# Side-chain replacements in a minibinder against a bacterial DUF5666 protein

The target, a bacterial DUF5666 domain-containing protein: MHCRSLQFVCFVVFSLLTSMAQESKAPAVLQPGAEYSGMYNFLRDGEFVQVTVEDHGNVTGFISRFGDSESDRGAFLDHFFKQGKLDGNKLSFTTQVVHGVSFEFRGTVDRGDGKKTGDEAYYVLKGTLTETATDEAKKTSSRTREVALKSFPQDMSPPRP

The starting minibinder, 87 residues long: DEEERELLLFLISKLRALLYLIRKFGDKEEAREIVEELEGAEDIEELKEVLEKIREYMKKSKMTPNRRESFERFLNYMEFLMERYQQ

Folding the sequences together gives this model.
């Protein structure tokens, strides 16, 4: 008796999800700020910021950078976001401390020089980047610079034959 | 040869970072197993096989469409780097 009721409920839920999914699939992603998600250049060649815009204006991701000191030479350092927020085009994030260093970005996601969606530098993270370093004596120092971090091109597919 | 090794180490590092970000949305033991395979990859072809396992892992994970698309763009860039090197 109750097995048929469970099958009916599962069927109805599946049908509703299928219908909503079909209608939602017409555009790939239409969430506010979803188009800002992706990869951005960081400070040096080969460094980047991975940005994921999530629900309720939350932003996750990480900064990938190379080590600066002799003891860190050749190291790939990943600074995951501790907090990230997007409000309209206003973006901010802070990172975890890795090897005594953390970052804070405050700025906006602006249009850049790219001509169409998916071109390199179609978006730019423009604002201030604060690097905070903590030494062995627990003393902190900070350096703030203005940055314009250009988006990667999104068309990474191989050429068709 | 040295160029391939540097690319391999770079890609392993970045795919491990991705797995660290996404493991909270899926089975953590499966993610650990994929990391072990990732760190054992000896060339780009083996790494491509691991990349496909990461795609399958993401399909089974609890992700919003926006989050999944963002991580797929990341994987597509990693794959682009592999293919560009092999040309």
């Amino acid at each position: 008796m109750h097995c048929r009721s469970l099958q009916f409920v599962c069927f109805v839920v599946f049908s509703l999800l299928t219908s909503m999914a079909q209608e939602s699939k017409a555009p790939a992603v239409l969430q506010p700020g979803a188009e800002y998600s992706g990869m951005y250049n960081f400070l040096r060649d080969g460094e980047f910021v991975q940005v994921t815009v999530e629900d309720h204006g939350n932003v996750t991701g990480f900064i990938s950078r190379f080590g600066d000191s002799e003891s860190d030479r050749g190291a790939f350092l990943d600074h995951f976001f501790k907090q990230g927020k997007l409000d309209g085009n206003k973006l901010s994030f802070t990172t975890q401390v890795v090897h005594g260093v953390s970052f804070e970005f405050r700025g906006t996601v602006d249009r850049g020089d790219g001509k169409k969606t998916g071109d390199e530098a179609y978006y730019v993270l423009k604002g201030t980047l604060t690097e905070t370093a903590t030494d062995e004596a627990k003393k902190t120092s900070s350096r703030t610079r203005e940055v314009a971090l250009k988006s990667f091109p999104q068309d990474m597919s191989p050429p068709r034959p | 040869d040295e160029e391939e090794r540097e690319l391999l180490l770079f890609l392993i590092s970045k795919l491990r970072a991705l797995l660290y970000l996404i493991r909270k949305f899926g089975d953590k033991e499966e993610a650990r197993e994929i990391v072990e395979e990732l760190e054992g990859a000896e060339d780009i072809e083996e790494l491509k096989e691991v990349l496909e396992k990461i795609r399958e892992y993401m399909k089974k994970s609890k992700m919003t469409p926006n989050r999944r698309e963002s991580f797929e763009r990341f994987l597509n860039y990693m794959e682009f780097l592999m293919e560009r090197y092999q040309q």

The site is mostly a surface of β-strands, with an aromatic patch (target F48, F62, F76 and F80) and a polar stretch (target Q50, T52 and E54). Binder helix 1 lies on the aromatic patch, while helix 4 runs from the polar stretch to target M39 and the loop carrying F152 and M156. All structures and binding outcomes here come from computation, and none has been measured.

Each mutant is made from, and compared with, the best design so far, called the template. Replacements always refer to the binder.

## A17I/F80L/E83R

Q: What does A17I/F80L/E83R do to the starting design?

A: Predicted affinity decreases sharply. In the template, binder A17 on helix 1 sits against target F62 and F80, while on helix 4 binder F80 meets target M156 and binder E83 grazes target P158. The mutant cannot be placed reliably. Isoleucine may be too bulky for position 17, but its effect is not isolated.

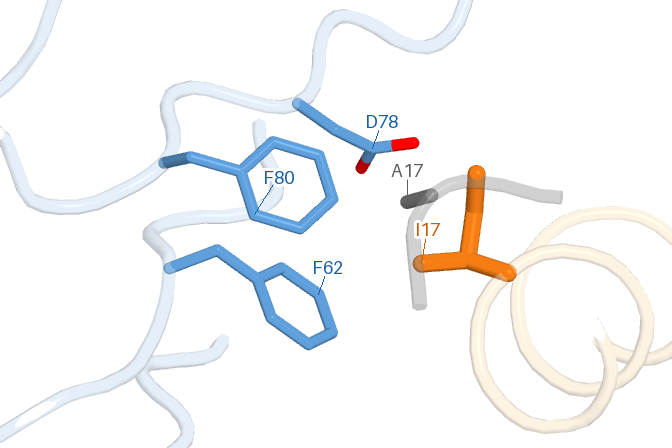
A17I beside target F62, D78 and F80, with the old side chain gray, the new one orange and target residues blue. Each close-up shows one of several predicted models, with close polar atoms joined by dashes; the text counts only contacts that most of the models share.

## F10D/K14I/N76Y

Q: How does F10D/K14I/N76Y fare?

A: It ranks far worse, with no dependable binding geometry. Binder F10 originally rests on target F76, and binder K14 lies against target F48, hydrogen-bonds to S64 and forms a salt bridge with D78. Binder N76 only brushes target M156. Putting a charge beside an aromatic ring and removing the lysine's polar bonds are both plausible costs.

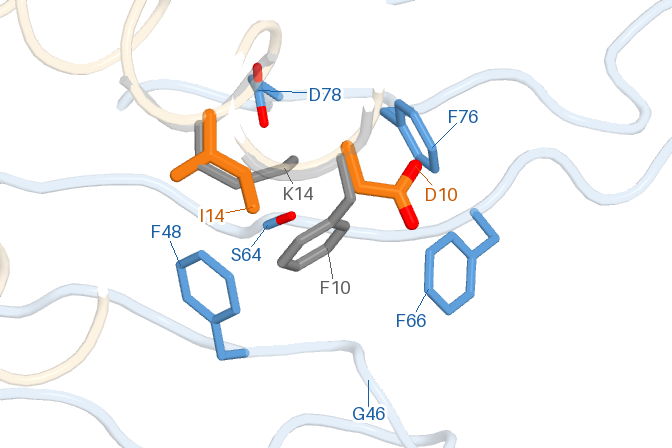
K14I and F10D, overlaid on the earlier pose, near target F48, S64, F76 and D78.

## A17N

Q: What happens with A17N alone?

A: It is predicted to weaken binding. Alanine's fit against target F62 and F80 gives way to an uncertain pose. A larger, polar amide probably suits these rings poorly, and a need for a small residue would also fit the isoleucine mutant.

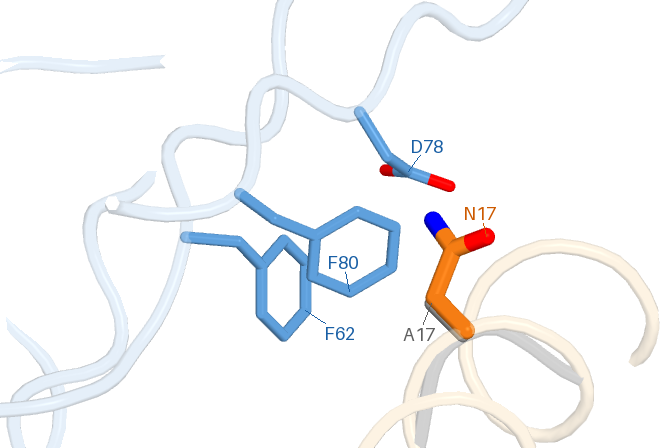
A17N, overlaid on the earlier pose, with target F62, D78 and F80.

## E6F/E83R

Q: What follows from E6F/E83R?

A: Predicted affinity increases greatly, and this mutant becomes the template. Binder E6 on helix 1 has no steady partner, whereas F6 reaches target F76. Binder R83 gives up the glutamate's faint contact with target P158. The added aromatic contact is the likelier cause, although both replacements also make the binder less negative and neither is tested alone.

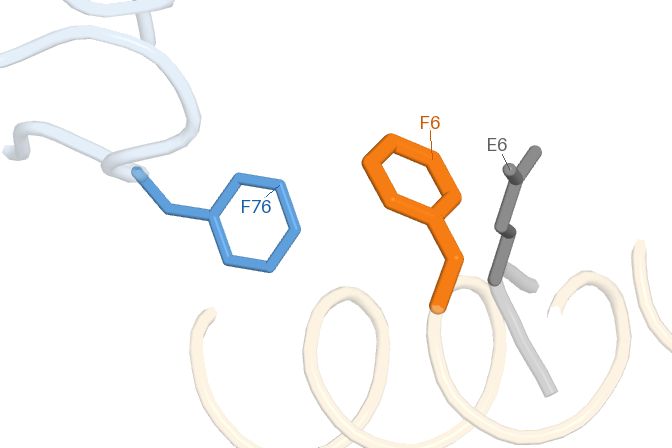
E6F with target F76.

## T64L/N66M/F80L

Q: How does T64L/N66M/F80L compare with the template?

A: The calculation disfavors it. Binder L64, in a loop, gains a contact with target Q31, binder M66 adds target E35 to the asparagine's contact with A34, and binder L80 still meets target M156. Binder R67 switches its salt bridge from target E54 to D55. The new contacts pair greasy side chains with polar ones, which may bring little benefit.

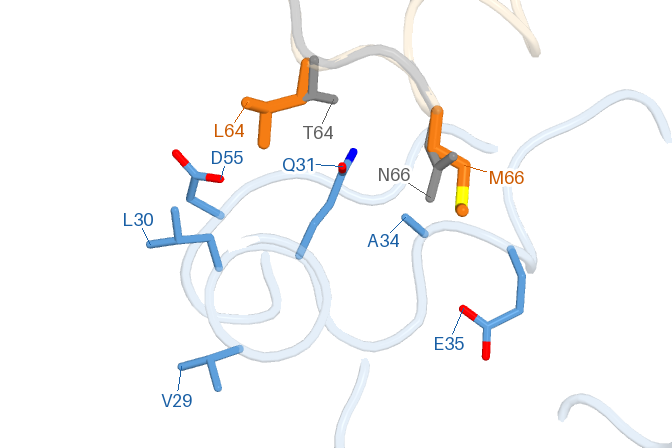
N66M and T64L among target Q31, A34, E35 and D55.

## F10Y/S70T/F71H

Q: What is the effect of F10Y/S70T/F71H?

A: It is expected to enhance affinity, and all three replacements are carried forward. Binder Y10 keeps the ring contacts with target F66 and F76 and adds a hydrogen bond to the backbone of G46. Binder T70 settles against target S37, which serine only skims, while binder H71 stays as loosely associated with target Q50 and T52 as phenylalanine. Binder R67 loses contact with target T52. The tyrosine hydroxyl is an attractive explanation, but the credit cannot be divided.

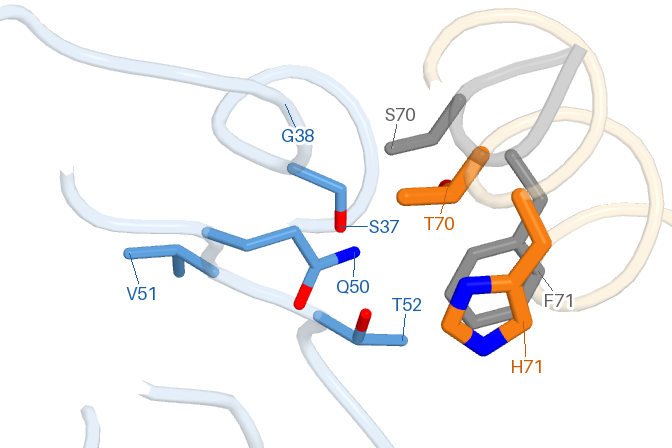
S70T and F71H with target S37, G38, Q50, V51 and T52.

## E72A

Q: Does E72A on helix 4 matter?

A: Predicted affinity is about the same, so the template stays. Neither glutamate nor alanine holds a steady contact with the target, which probably explains the indifference.

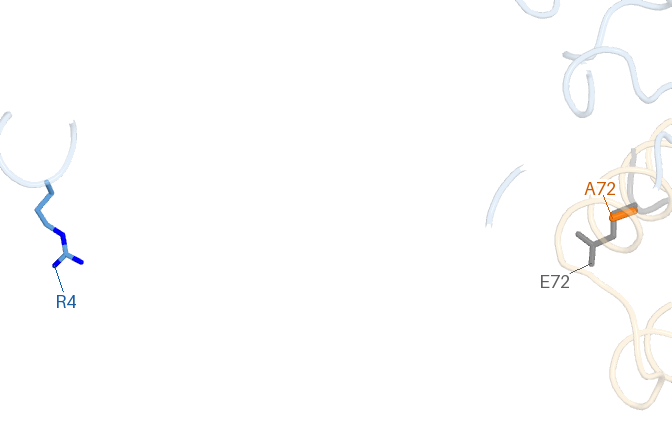
E72A with target R4.

## F6W

Q: What does the larger ring of F6W do?

A: The mutant ranks about level and is not kept. Tryptophan touches target F66 as well as the F76 that phenylalanine already covers. Phenylalanine seems to supply most of what this position can offer.

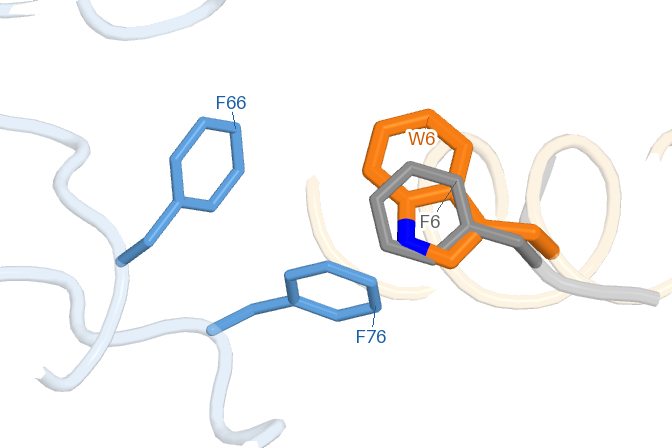
F6W with target F66 and F76.

## R83L

Q: How does the calculation treat R83L?

A: It shows no real preference, and arginine stays. Binder R83 lies against target P158 in the current template, and leucine reaches both P158 and P159. Binder N66 also gains a hydrogen bond to target S37. These extra contacts bring no evident advantage.

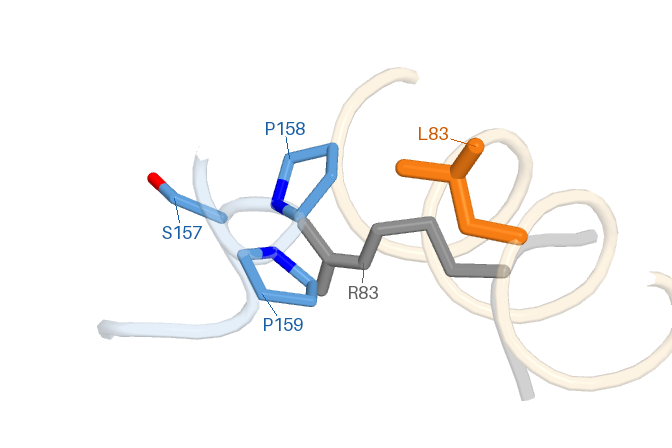
R83L beside target S157, P158 and P159.

## F6I/Y10L/E69T

Q: What comes of F6I/Y10L/E69T?

A: It is predicted to weaken binding severely. Binder I6 loses target F76, while binder L10 keeps that contact but loses target F66 and the bond to G46. Binder position 69 remains without a partner. The pose shifts, separating binder S13 from target F76 and binder R83 from target P158. The smaller aliphatic side chains probably cannot cover the target's rings as the aromatic pair does.

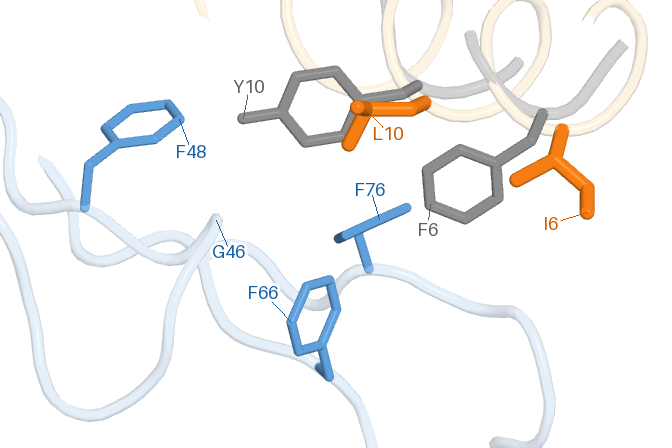
Y10L and F6I near target G46, F48, F66 and F76.

## R73L

Q: Where does R73L rank?

A: It ranks worse than the template. Both side chains reach from helix 4 to target Q154, so the contacts do not explain the drop. Arginine may better suit these polar surroundings, and in the starting design it hydrogen-bonds to the backbone of target S37, which a leucine side chain cannot do.

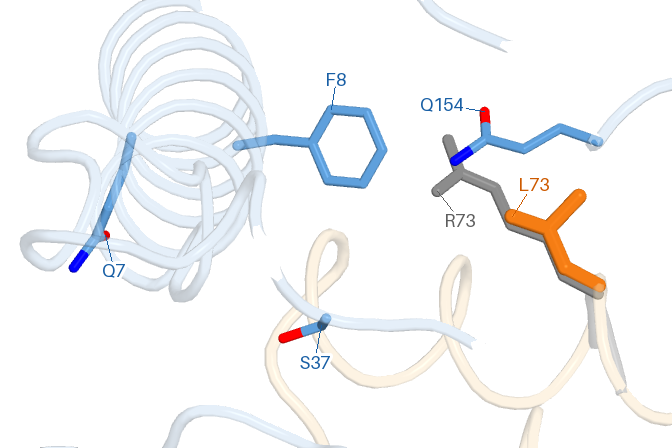
R73L with target Q7, F8, S37 and Q154.

## R67K/E69D/E72K

Q: What do the charged replacements R67K/E69D/E72K change?

A: Expected affinity holds roughly steady, and none is kept. Binder K67 retains the salt bridge to target E54 and adds one to D55, while binder positions 69 and 72 remain unengaged. Binder L21 and H71 pick up target G61 and T52, respectively. Salt bridges near solvent often yield little, because water already stabilizes the separate charges.

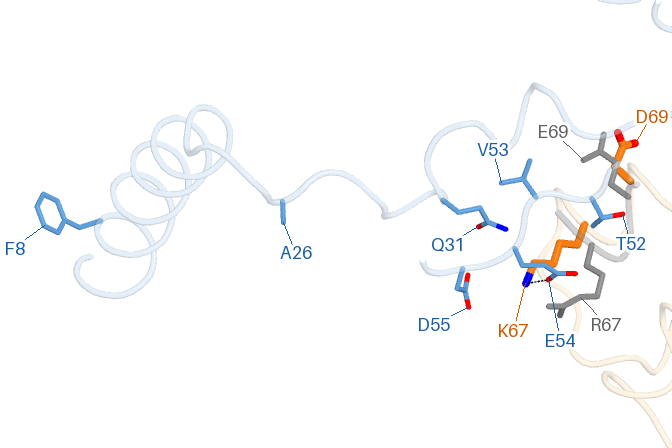
R67K and E69D with target residues including T52, E54 and D55.

## T70D

Q: How does T70D affect the design?

A: The ranking hardly moves, and threonine stays. Aspartate keeps the contact with target S37 and hydrogen-bonds to Q50, T52 and the backbone of G38. However, the pose shifts and binder F74 loses target Q50. That loss, with the cost of stripping water from a carboxylate, may cancel the new bonds.

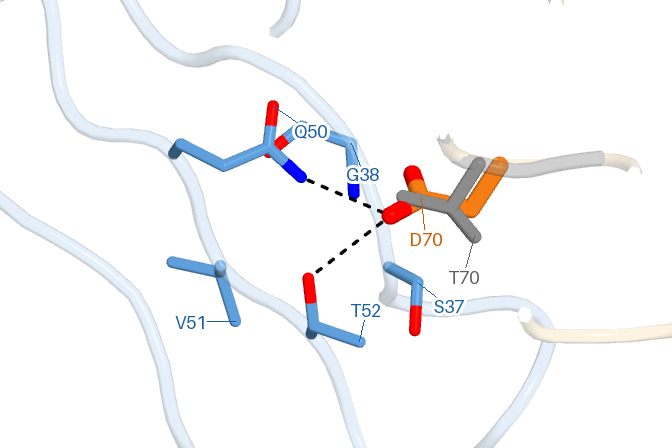
T70D among target S37, G38, Q50 and T52.

## Y10P/H71F/R73Y

Q: What is predicted for Y10P/H71F/R73Y?

A: The calculation strongly disfavors it and finds no trustworthy pose. In the template, binder Y10 engages target G46, F66 and F76, binder H71 skims target Q50 and T52, and binder R73 meets target Q154. Proline removes the aromatic ring and may distort helix 1, making it the main suspect, though the other replacements could contribute.

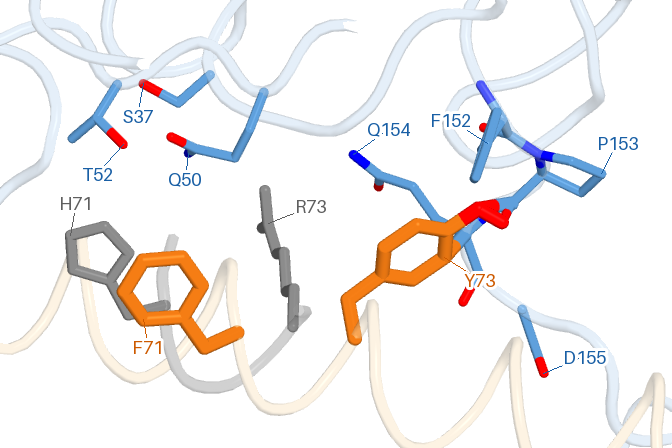
R73Y and H71F near target S37, Q50, T52 and Q154.

## E69K

Q: What does the charge reversal E69K do?

A: Predicted binding is essentially unchanged, and the template stands. Neither side chain has a lasting target partner. Although the pose shifts and binder N66 gains a hydrogen bond to target S37, the charge here appears unimportant.

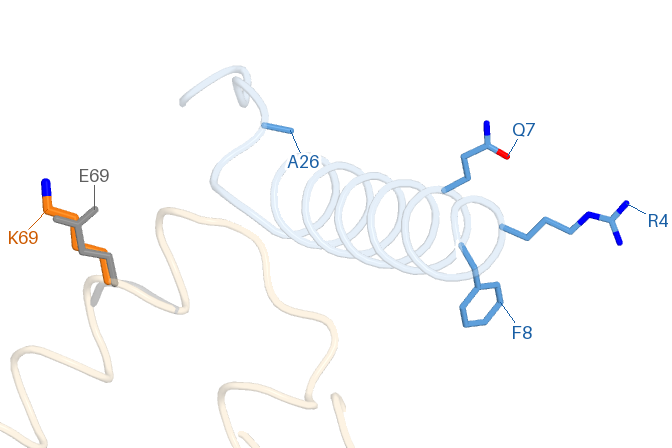
E69K with target R4, Q7, F8 and A26.

## Y20E

Q: How does Y20E on helix 1 fare?

A: It is predicted to strengthen binding and joins the template. Glutamate lies against target F80, as tyrosine does, while binder A17 loses its contact with that ring. The contacts offer no clear reason for the gain. Perhaps glutamate's methylene groups give enough cover while its charged tip stays in water.

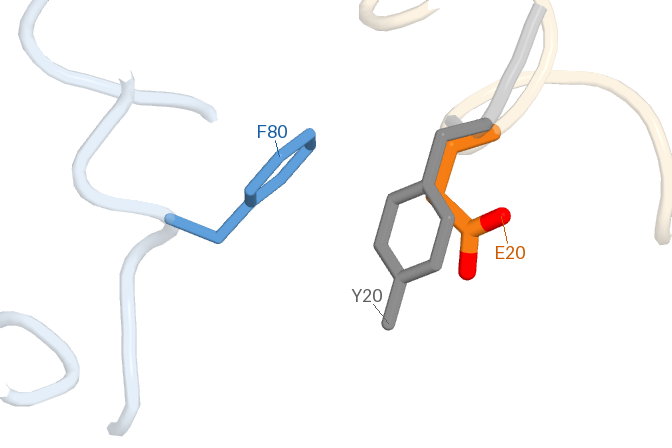
Y20E with target F80.

## R67A

Q: What happens when R67A shortens a helix 4 side chain?

A: Predicted affinity increases, and alanine is carried forward. The salt bridge to target E54 disappears, leaving only glancing contact with target T52 and E54, but binder H71 gains a hydrogen bond to target T52. A short side chain may let the histidine settle better than arginine or lysine allows.

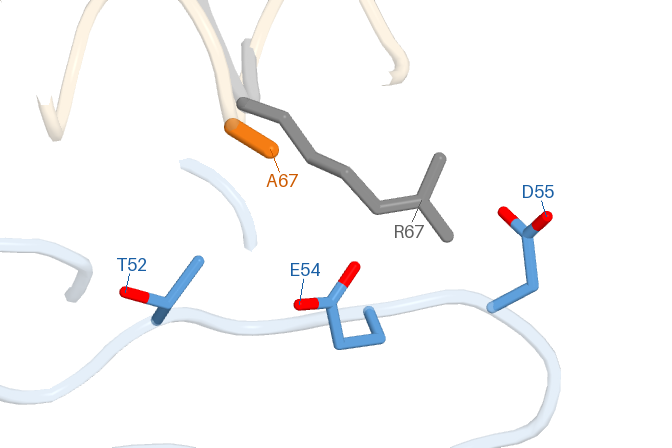
R67A beside target T52, E54 and D55.

## N76D

Q: Does N76D alter the prediction?

A: It ranks about the same and is not adopted. Asparagine only brushes target M156 and aspartate has no steady contact, suggesting that this helix 4 position is peripheral.

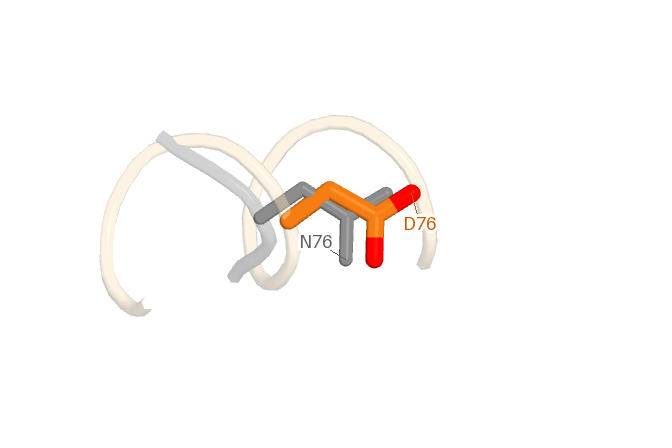
N76D, with no target residue near enough to be drawn.

## The resulting design

The best design carries E6F/F10Y/Y20E/R67A/S70T/F71H/E83R. It ranks far better than the start, and its interface is predicted with confidence.

Its sequence: DEEERFLLLYLISKLRALLELIRKFGDKEEAREIVEELEGAEDIEELKEVLEKIREYMKKSKMTPNARETHERFLNYMEFLMRRYQQ

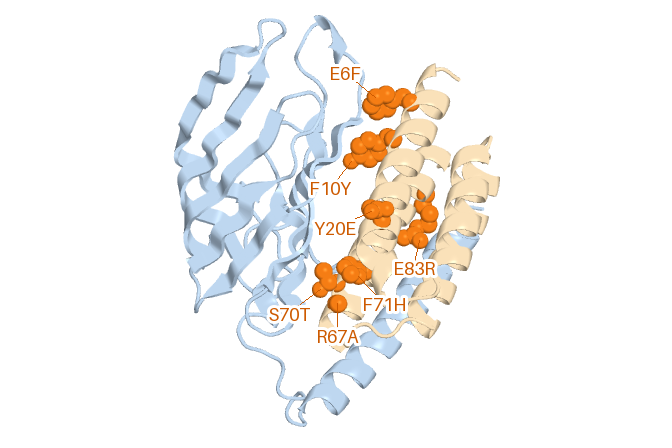
The whole final complex, with the target pale blue, the binder pale orange and side chains that differ from the start as orange spheres.

## What this target wants from a binder

On helix 1, the predictions favor aromatic residues at binder positions 6 and 10 against target F76 and F66, with tyrosine at 10 also bonding to the backbone of target G46. The favored design keeps binder K14 for target S64 and D78, and a small A17 and hydrophobic L21 over target F62. At binder position 20, glutamate is preferred to tyrosine.

On helix 4, binder F74, Y77, M78 and F80 provide hydrophobic cover for target M39, F48, F62, F152 and M156, although none is tested alone. Along the polar stretch and target S37, the predictions favor a binder with alanine at 67, arginine at 73 and polar side chains at 66, 70 and 71. Binder positions 69, 72, 76 and 83 appear tolerant.

The predictions argue against asparagine at binder position 17, leucine at 73, and combinations that strip the rings from 6 and 10 or remove K14. Extra salt bridges and hydrogen bonds do not by themselves ensure higher predicted affinity.